The target is cytochrome c556 from Idiomarinaceae.

Target sequence: MRFTSILAVAATAVITVTALQYSAPATADAFADAEDAVKYRQSAFSLIRENFGHMAGMVRGEIEFDAESFQKRAEALKHLSYIPFDGFSGAGHGVTENSDALPSIWENWGDFSEKSEAFNKAAHELATASQSGDLRSIRPKFMATARTCQQCHEGYRAD

Starting nanobody, numbered sequentially along the chain: EVQLVESGGGVVQPGGSLRLSCAASGSTLSSYILYWYRQAAGIERELIATIFSEDIIDYVDSVKGRFTISRDNSENTMYLQMNSLRAEDTGLYYCAAFSLSPRDFDFYWGQGTLVTVSS

Computed backbone of the complex, before any changes:
Amino acid sequence: MRFTSILAVAATAVITVTALQYSAPATADAFADAEDAVKYRQSAFSLIRENFGHMAGMVRGEIEFDAESFQKRAEALKHLSYIPFDGFSGAGHGVTENSDALPSIWENWGDFSEKSEAFNKAAHELATASQSGDLRSIRPKFMATARTCQQCHEGYRAD
Amino acid sequence: EVQLVESGGGVVQPGGSLRLSCAASGSTLSSYILYWYRQAAGIERELIATIFSEDIIDYVDSVKGRFTISRDNSENTMYLQMNSLRAEDTGLYYCAAFSLSPRDFDFYWGQGTLVTVSS
Repeated sequence: MRFTSILAVAATAVITVTALQYSAPATADAFADAEDAVKYRQSAFSLIRENFGHMAGMVRGEIEFDAESFQKRAEALKHLSYIPFDGFSGAGHGVTENSDALPSIWENWGDFSEKSEAFNKAAHELATASQSGDLRSIRPKFMATARTCQQCHEGYRAD
Repeated sequence: EVQLVESGGGVVQPGGSLRLSCAASGSTLSSYILYWYRQAAGIERELIATIFSEDIIDYVDSVKGRFTISRDNSENTMYLQMNSLRAEDTGLYYCAAFSLSPRDFDFYWGQGTLVTVSS
């Protein structure tokens, strides 16, 4: 019964060590909570869909091709192409509630990351090709970009 | 939203031919980028042919010159003509469609049709 003070000191040290153990790198998370992270990625994808969809109309001949408009949208797409993916980590990690995101994203994070990088690369090359104003040189880069969108949708998005 | 139903699969000898059909309902195929995929046992699905638009069609190297993708808008049906079939062409064949419309930015699958190439 005389070593109760040693156990109290050890318990204090254990509490202090435990408090230090959970200092998470996620404290630098850009999002307050899961809802904000989901809204962020969904909003970014909405901008991507609107701009890419309009460019698709021009490439497919449904809208008259306008080189200046196409170039502006391709440049916007280049910058948008990496923006939504912050919403899949940190507070947004594993969150499928109120979202079409499938759990397979985080089960196959390496493949998902590779596909997001492929999208970024393709969008960058499309922006470069758009500088020509020549639909014949733009079309193959547009098709490559559309393929990266399709590849993520077939594996990582609920229908 | 489109619904896709494949047909025309079957058993064929090496060197033979098959024509696959992909009938669409609920929407017109002309609004979509159209695809054929195949899946051999134990392997991931492989894209083999694409109609991006009326004038832009692409194939993977393994089927170029043997397979022809086409679309008949009046029948709302896509086709895959497969000639000079080989044992390695055996698998489930899927049609697929992708809309780039902001209101329907989605990918749709058919159910698959089995092609078996054996002597």

Nothing here has been measured; all structures and effects on binding are computed predictions.

Introducing Phe105→Leu into the binder lowers its predicted affinity for the target. In the starting design, which remains the parent, this CDR3 ring lies against target Arg49, Phe52, Cys149 and His153, while its backbone hydrogen-bonds to target Arg157. The mutant cannot be placed reliably on the target, perhaps because leucine covers too little of that broad patch.

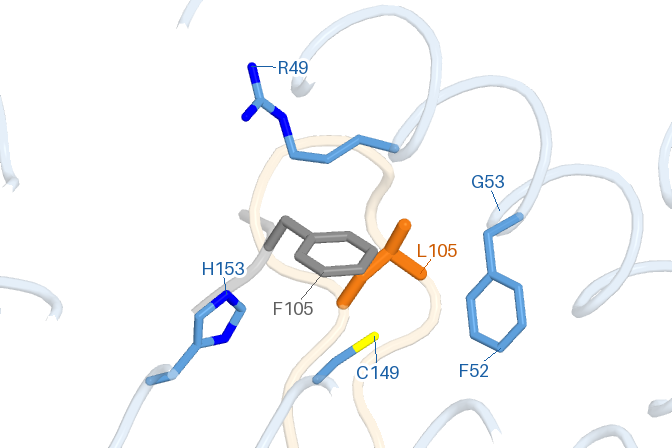
Phe105→Leu, with the old side chain in gray, the new one in orange, and target Arg49, Phe52, Cys149 and His153 in blue. Each close-up shows one of several predicted models, with close polar atoms joined by dashes; the description keeps to bonds found in a majority of the models.

Against the parent, Ser99→Pro is predicted to lose heavily on binding. Binder Ser99 has no consistent contact with the target, and the mutant's placement is uncertain, so contacts do not explain the loss. Proline restricts the backbone and removes an amide hydrogen, which may distort CDR3.

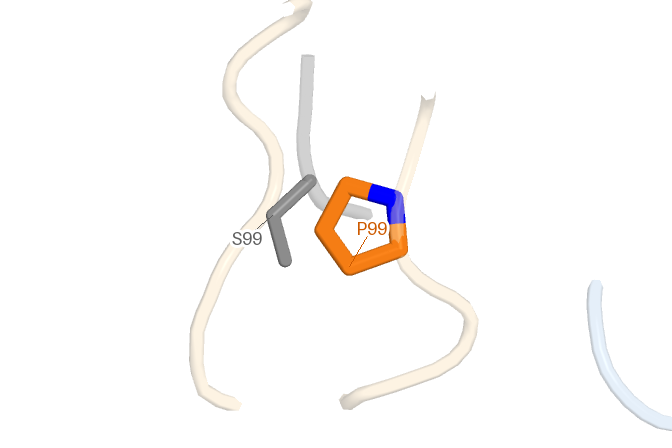
Ser99→Pro, with no target residue near enough to show.

Carrying Ser30→Phe, Phe98→Gly and Phe105→Ile, the binder is expected to bind far worse than the parent. The parent's Ser30 makes a backbone hydrogen bond to target Arg60, and its Phe98 rests on target Cys149 and Gln150. No dependable binding geometry emerges for the mutant. Removing two CDR3 rings is a plausible cause, but the three mutations cannot be judged separately.

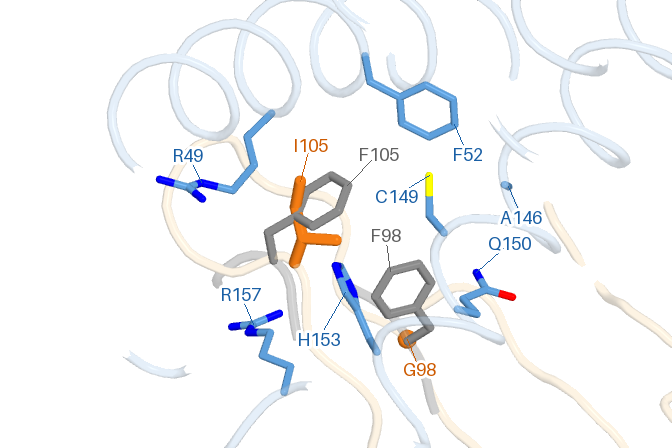
Phe105→Ile and Phe98→Gly near target Arg49, Phe52, Cys149, Gln150 and His153.

The Ile33→Tyr mutant is predicted to show much weaker binding than the parent. Ile33, in CDR1, only grazes target Arg60 and Ala146. The mutant has no well-defined position on the target, possibly because a tyrosine ring needs more room than this site offers.

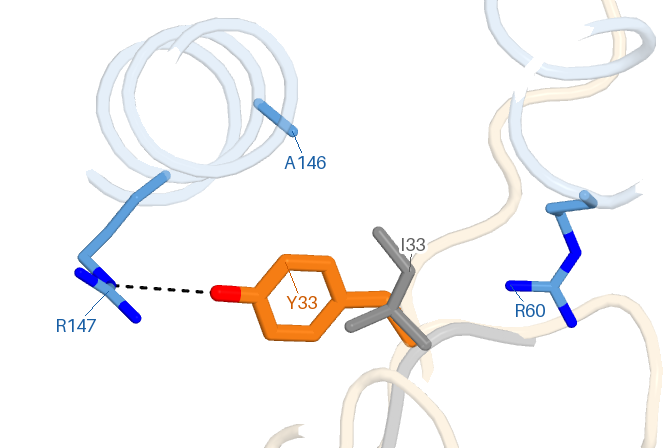
Ile33→Tyr with target Arg60, Ala146 and Arg147.

Introducing Ile56→Leu leaves predicted affinity about unchanged, and the parent is kept. Either isomer at this CDR2 position sits against target Arg139 and Met143, suggesting that the branching matters little. The mutant also brings binder Arg71 close to the like-charged target Arg60, without an evident net cost.

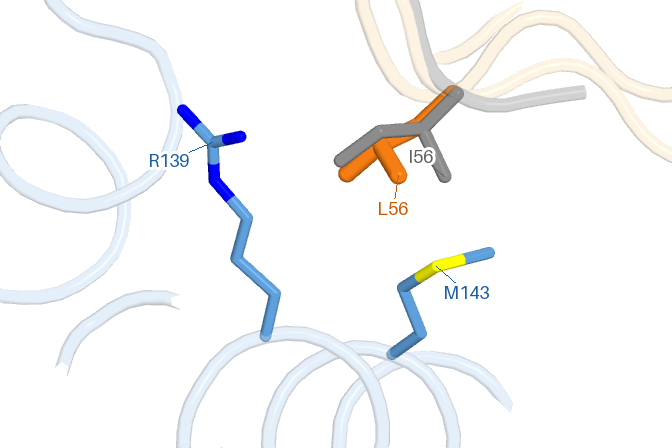
Ile56→Leu beside target Arg139 and Met143.

Compared with the parent, Phe107→Pro loses by a wide margin on computed binding. The parent's CDR3 ring leans on target Gln150 and Glu154, whereas the mutant's contacts cannot be assigned with confidence. Proline takes away that flat surface and may also bend the end of the loop.

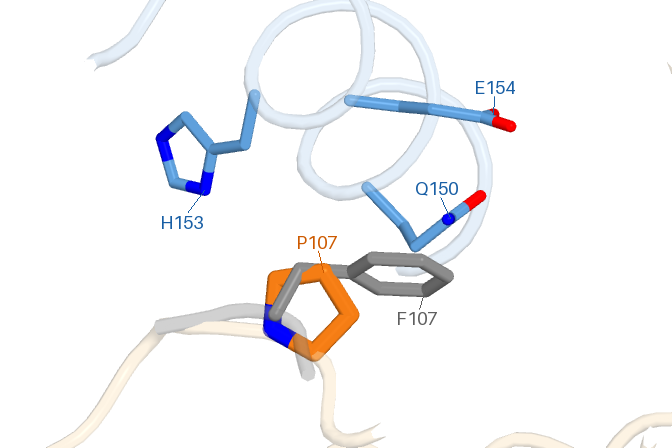
Phe107→Pro with target Gln150, His153 and Glu154.

With Ser31→Glu, Phe52→Tyr and Ser53→Glu, the binder is predicted to bind worse than the parent. Both glutamates only brush target Arg60, as the serines do, and neither forms a salt bridge. Binder Phe52, in CDR2, contacts target Val59, Arg60, Phe142 and Met143, with a backbone hydrogen bond to Arg60. Tyrosine keeps only Met143 and instead hydrogen-bonds to target Arg147. Binder Ile56 also loses target Met143, and binder Phe107 loses target Glu154. The new polar bond apparently does not repay the lost packing, though the glutamates may share the blame.

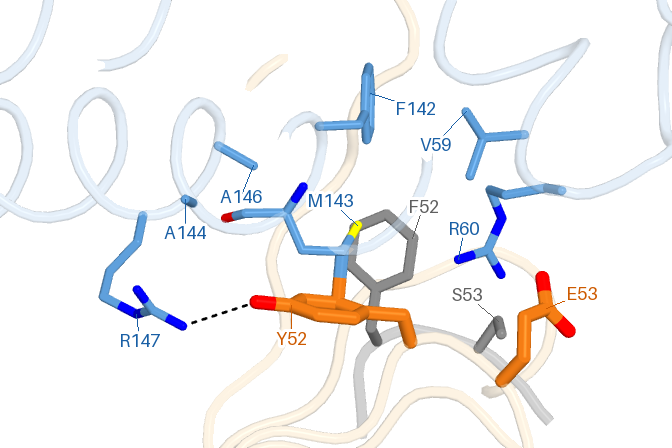
Phe52→Tyr and Ser53→Glu among target Val59, Arg60, Phe142, Met143 and Arg147.

The Ser31→Trp mutant is expected to show stronger binding than the parent, and it becomes the new parent. Serine at this CDR1 position skims target Arg60, and tryptophan adds only a glancing contact with target Glu62, so local contacts hardly explain the gain. Small adjustments elsewhere may contribute: binder Ile33 now meets target Met143, and the backbone of binder Phe105 hydrogen-bonds to target His153. Hydrogen bonds from binder Tyr37 to target Glu154 and from the binder Phe52 backbone to target Arg60 are lost.

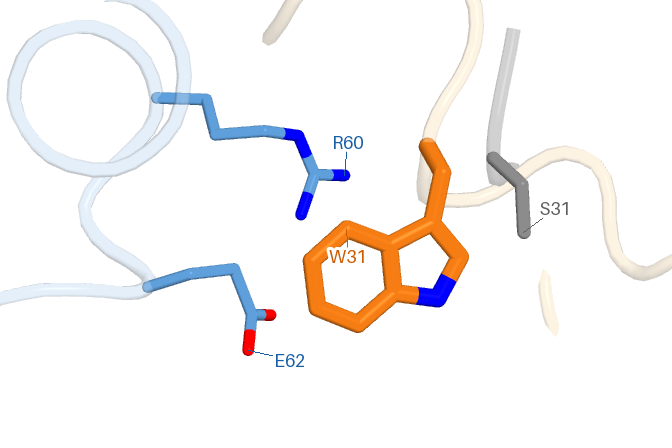
Ser31→Trp near target Arg60 and Glu62.

Introducing Ile33→Val, Leu100→Phe and Phe107→Tyr sharply decreases predicted affinity. The parent's Ile33 touches target Met143, its Leu100 nestles among target Phe52, Ala56 and Phe142, and its Phe107 covers target Gln150 and Glu154. The mutant finds no clear binding orientation. A ring at binder position 100 may crowd that hydrophobic site, but the smaller valine or the added hydroxyl could also be responsible.

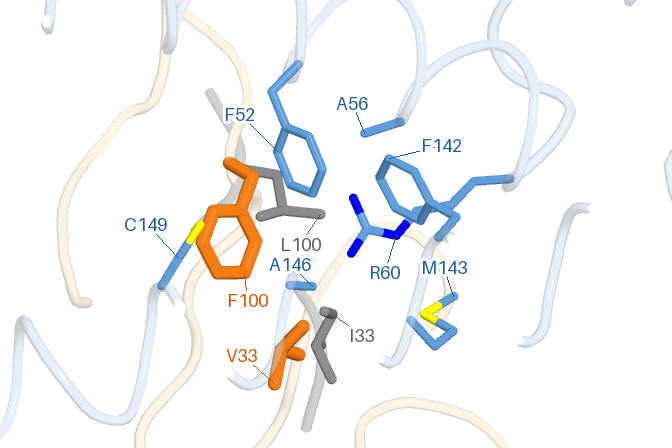
Leu100→Phe and Ile33→Val with target Phe52, Ala56, Arg60, Phe142 and Met143.

Against the parent, Leu100→Ala is predicted to lose badly on binding. Alanine gives up leucine's packing against target Phe52, Ala56 and Phe142, and only just reaches target Gly53 and Ala56. The binder shifts: its Ile33, Tyr35 and Phe52 pick up target Arg60, Met143 and Arg139, respectively, while its Phe52, Ile56 and Phe98 let go of target Arg60, Met143 and Cys149. The likely cost is an underfilled hydrophobic site.

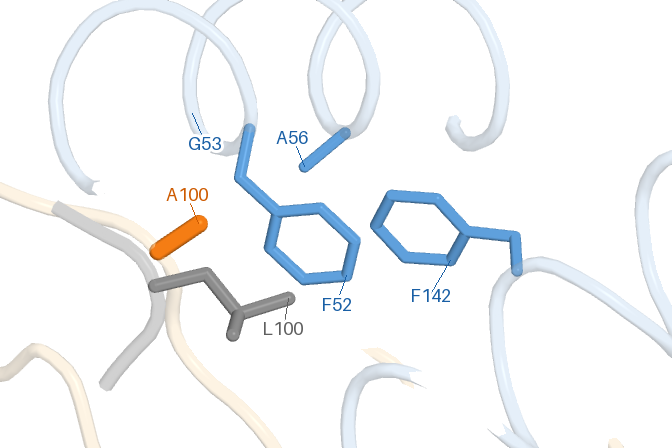
Leu100→Ala with target Phe52, Gly53, Ala56 and Phe142.

Carrying Phe52→Tyr alone, the binder is modelled as binding far worse than the parent. The original ring sits among target Val59, Arg60, Phe142 and Met143, and the mutant complex is too uncertain to interpret. This largely nonpolar patch probably accommodates a hydroxyl poorly, which would also fit tyrosine leaving most of it in the earlier triple mutant.

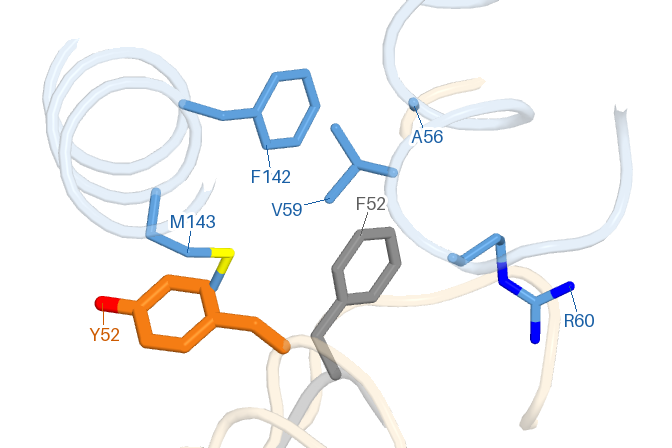
Phe52→Tyr overlaid on the parent's pose, with target Val59, Arg60, Phe142 and Met143.

The mutant combining Trp31→Ser, Ile56→Ala and Phe98→Leu is predicted to bind more strongly than the parent, and replaces it. The binder's restored Ser31 lightly touches target Arg60, and its Ala56 trades packing against target Arg139 and Met143 for a faint contact with Arg139. The binder also shifts on the target. Its Phe98 lay on target Cys149, Gln150 and His153, but Leu98 meets target Phe142, and binder Leu100 now rests on target Ala56 and Arg60.

In this arrangement binder Ile33 gains target Arg60, and binder Tyr35 gains target Met143 and a hydrogen bond to Gln150. Binder Phe52 and Pro102 lose target Arg60 and Arg49, respectively. The new seating may explain the improvement, but no single mutation can be credited.

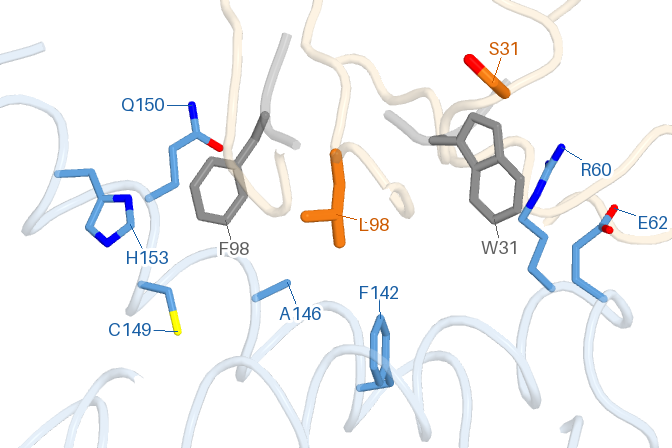
Phe98→Leu and Trp31→Ser with target Arg60, Glu62, Phe142, Cys149, Gln150 and His153.

Introducing Leu100→Ala into this parent increases its predicted affinity, and the mutation is carried forward. Alanine keeps leucine's contacts with target Ala56 and Arg60, binder Phe52 regains target Arg60, and binder Pro102 settles against target Gly53 and His54. The same mutation was very costly when leucine reached target Phe52 and Phe142. With binder Leu98 now on Phe142, bulk at position 100 seems unnecessary, and a methyl group may let CDR3 lie closer to the target helix.

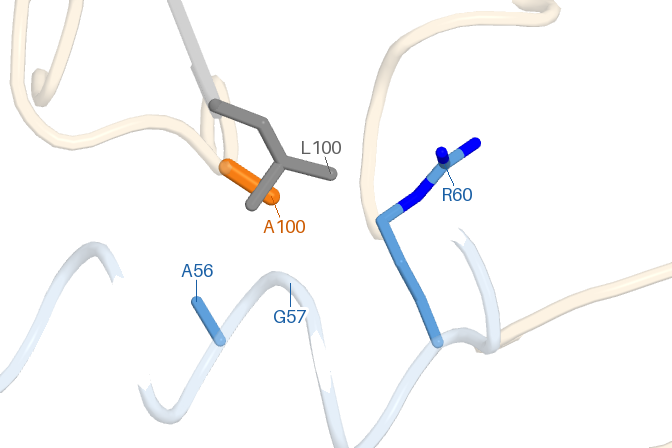
Leu100→Ala beside target Ala56, Gly57 and Arg60.

Against the parent, Leu98→Phe roughly ties on predicted binding, so leucine stays. The ring keeps target Phe142 and adds target Phe52. Binder Ala56 and Asp58 close in on target Arg139, with Asp58 forming a salt bridge. Losses appear to offset these gains: binder Tyr37 no longer hydrogen-bonds to target Glu154, and binder Phe52 and Ala100 come away from target Arg60.

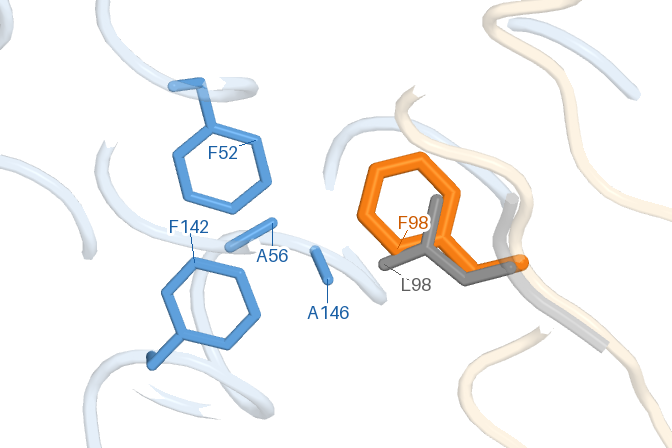
Leu98→Phe with target Phe52, Ala56, Phe142 and Ala146.

Carrying Tyr35→Leu, Phe52→His and Ala56→Leu, the binder is expected to bind far worse than the parent. Its Leu35 keeps target Met143 but loses both the packing and the hydrogen bond with Gln150. Its His52 retains target Val59, Arg139 and Met143 but not Arg60, and its Leu56 makes fuller contact with Arg139. Binder Tyr37 also loses its hydrogen bonds to target Gln150 and Glu154, and binder Ile33 leaves target Phe142. A salt bridge from binder Asp58 to target Arg139 and contact between binder Trp109 and target Arg147 do not compensate. The broken polar network is a plausible cause, though the mutations are not tested separately.

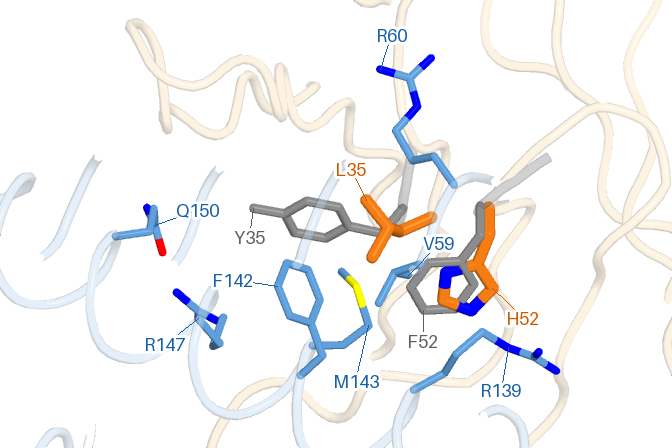
Phe52→His and Tyr35→Leu with target Val59, Arg60, Arg139, Met143 and Gln150.

The best design overall differs from the start by Ile56→Ala, Phe98→Leu and Leu100→Ala, with position 31 back at serine. It is predicted to bind far better than the starting nanobody, through a confidently modelled interface.

Final sequence: EVQLVESGGGVVQPGGSLRLSCAASGSTLSSYILYWYRQAAGIERELIATIFSEDAIDYVDSVKGRFTISRDNSENTMYLQMNSLRAEDTGLYYCAALSASPRDFDFYWGQGTLVTVSS

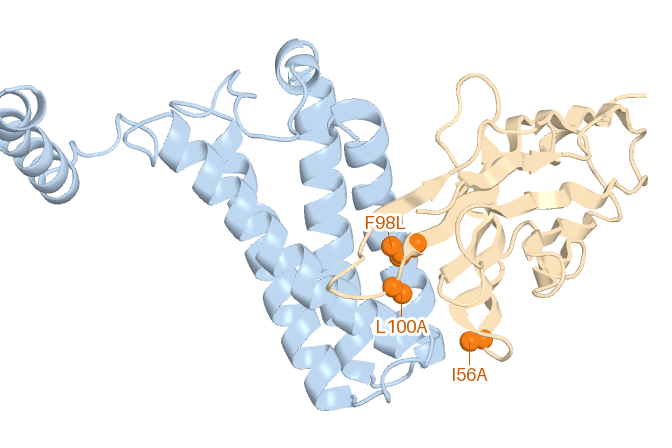
The whole final complex, with the target in pale blue, the binder in pale orange, and binder Ala56, Leu98 and Ala100 as orange spheres.

The predictions favor a binder that covers the target's helical surface around Ala56, Val59, Arg60, Phe142 and Met143 with well-fitted nonpolar side chains. Binder Ile33, Phe52, Leu98 and Ala100 do this, helped by Leu47 and Thr50 against target Met143. Binder position 98 accepts leucine or phenylalanine. The preferred size at position 100 depends on how the binder sits: leucine when it reaches target Phe52 and Phe142, alanine when it lies over target Ala56 and Arg60. Binder positions 31 and 56 are peripheral in the final design and can be small.

Beside this patch, the predictions favor keeping the binder's aromatic rings and polar partners. Its Tyr35 and Tyr37 hydrogen-bond to target Gln150, its Phe105 covers target Arg49, Phe52 and Gly53, and its Phe107 and Trp109 lie along the helix bearing target Gln150. Binder Arg45 and Asp106 form salt bridges with target Glu154 and Arg157, respectively, although no mutant tests them.

The binder changes to avoid are proline at 99 or 107, tyrosine at 33 or 52, and leucine in place of the ring at 105. Glutamates at 31 and 53, leucine at 35 and histidine at 52 are also suspect, but appear only in combination with other mutations.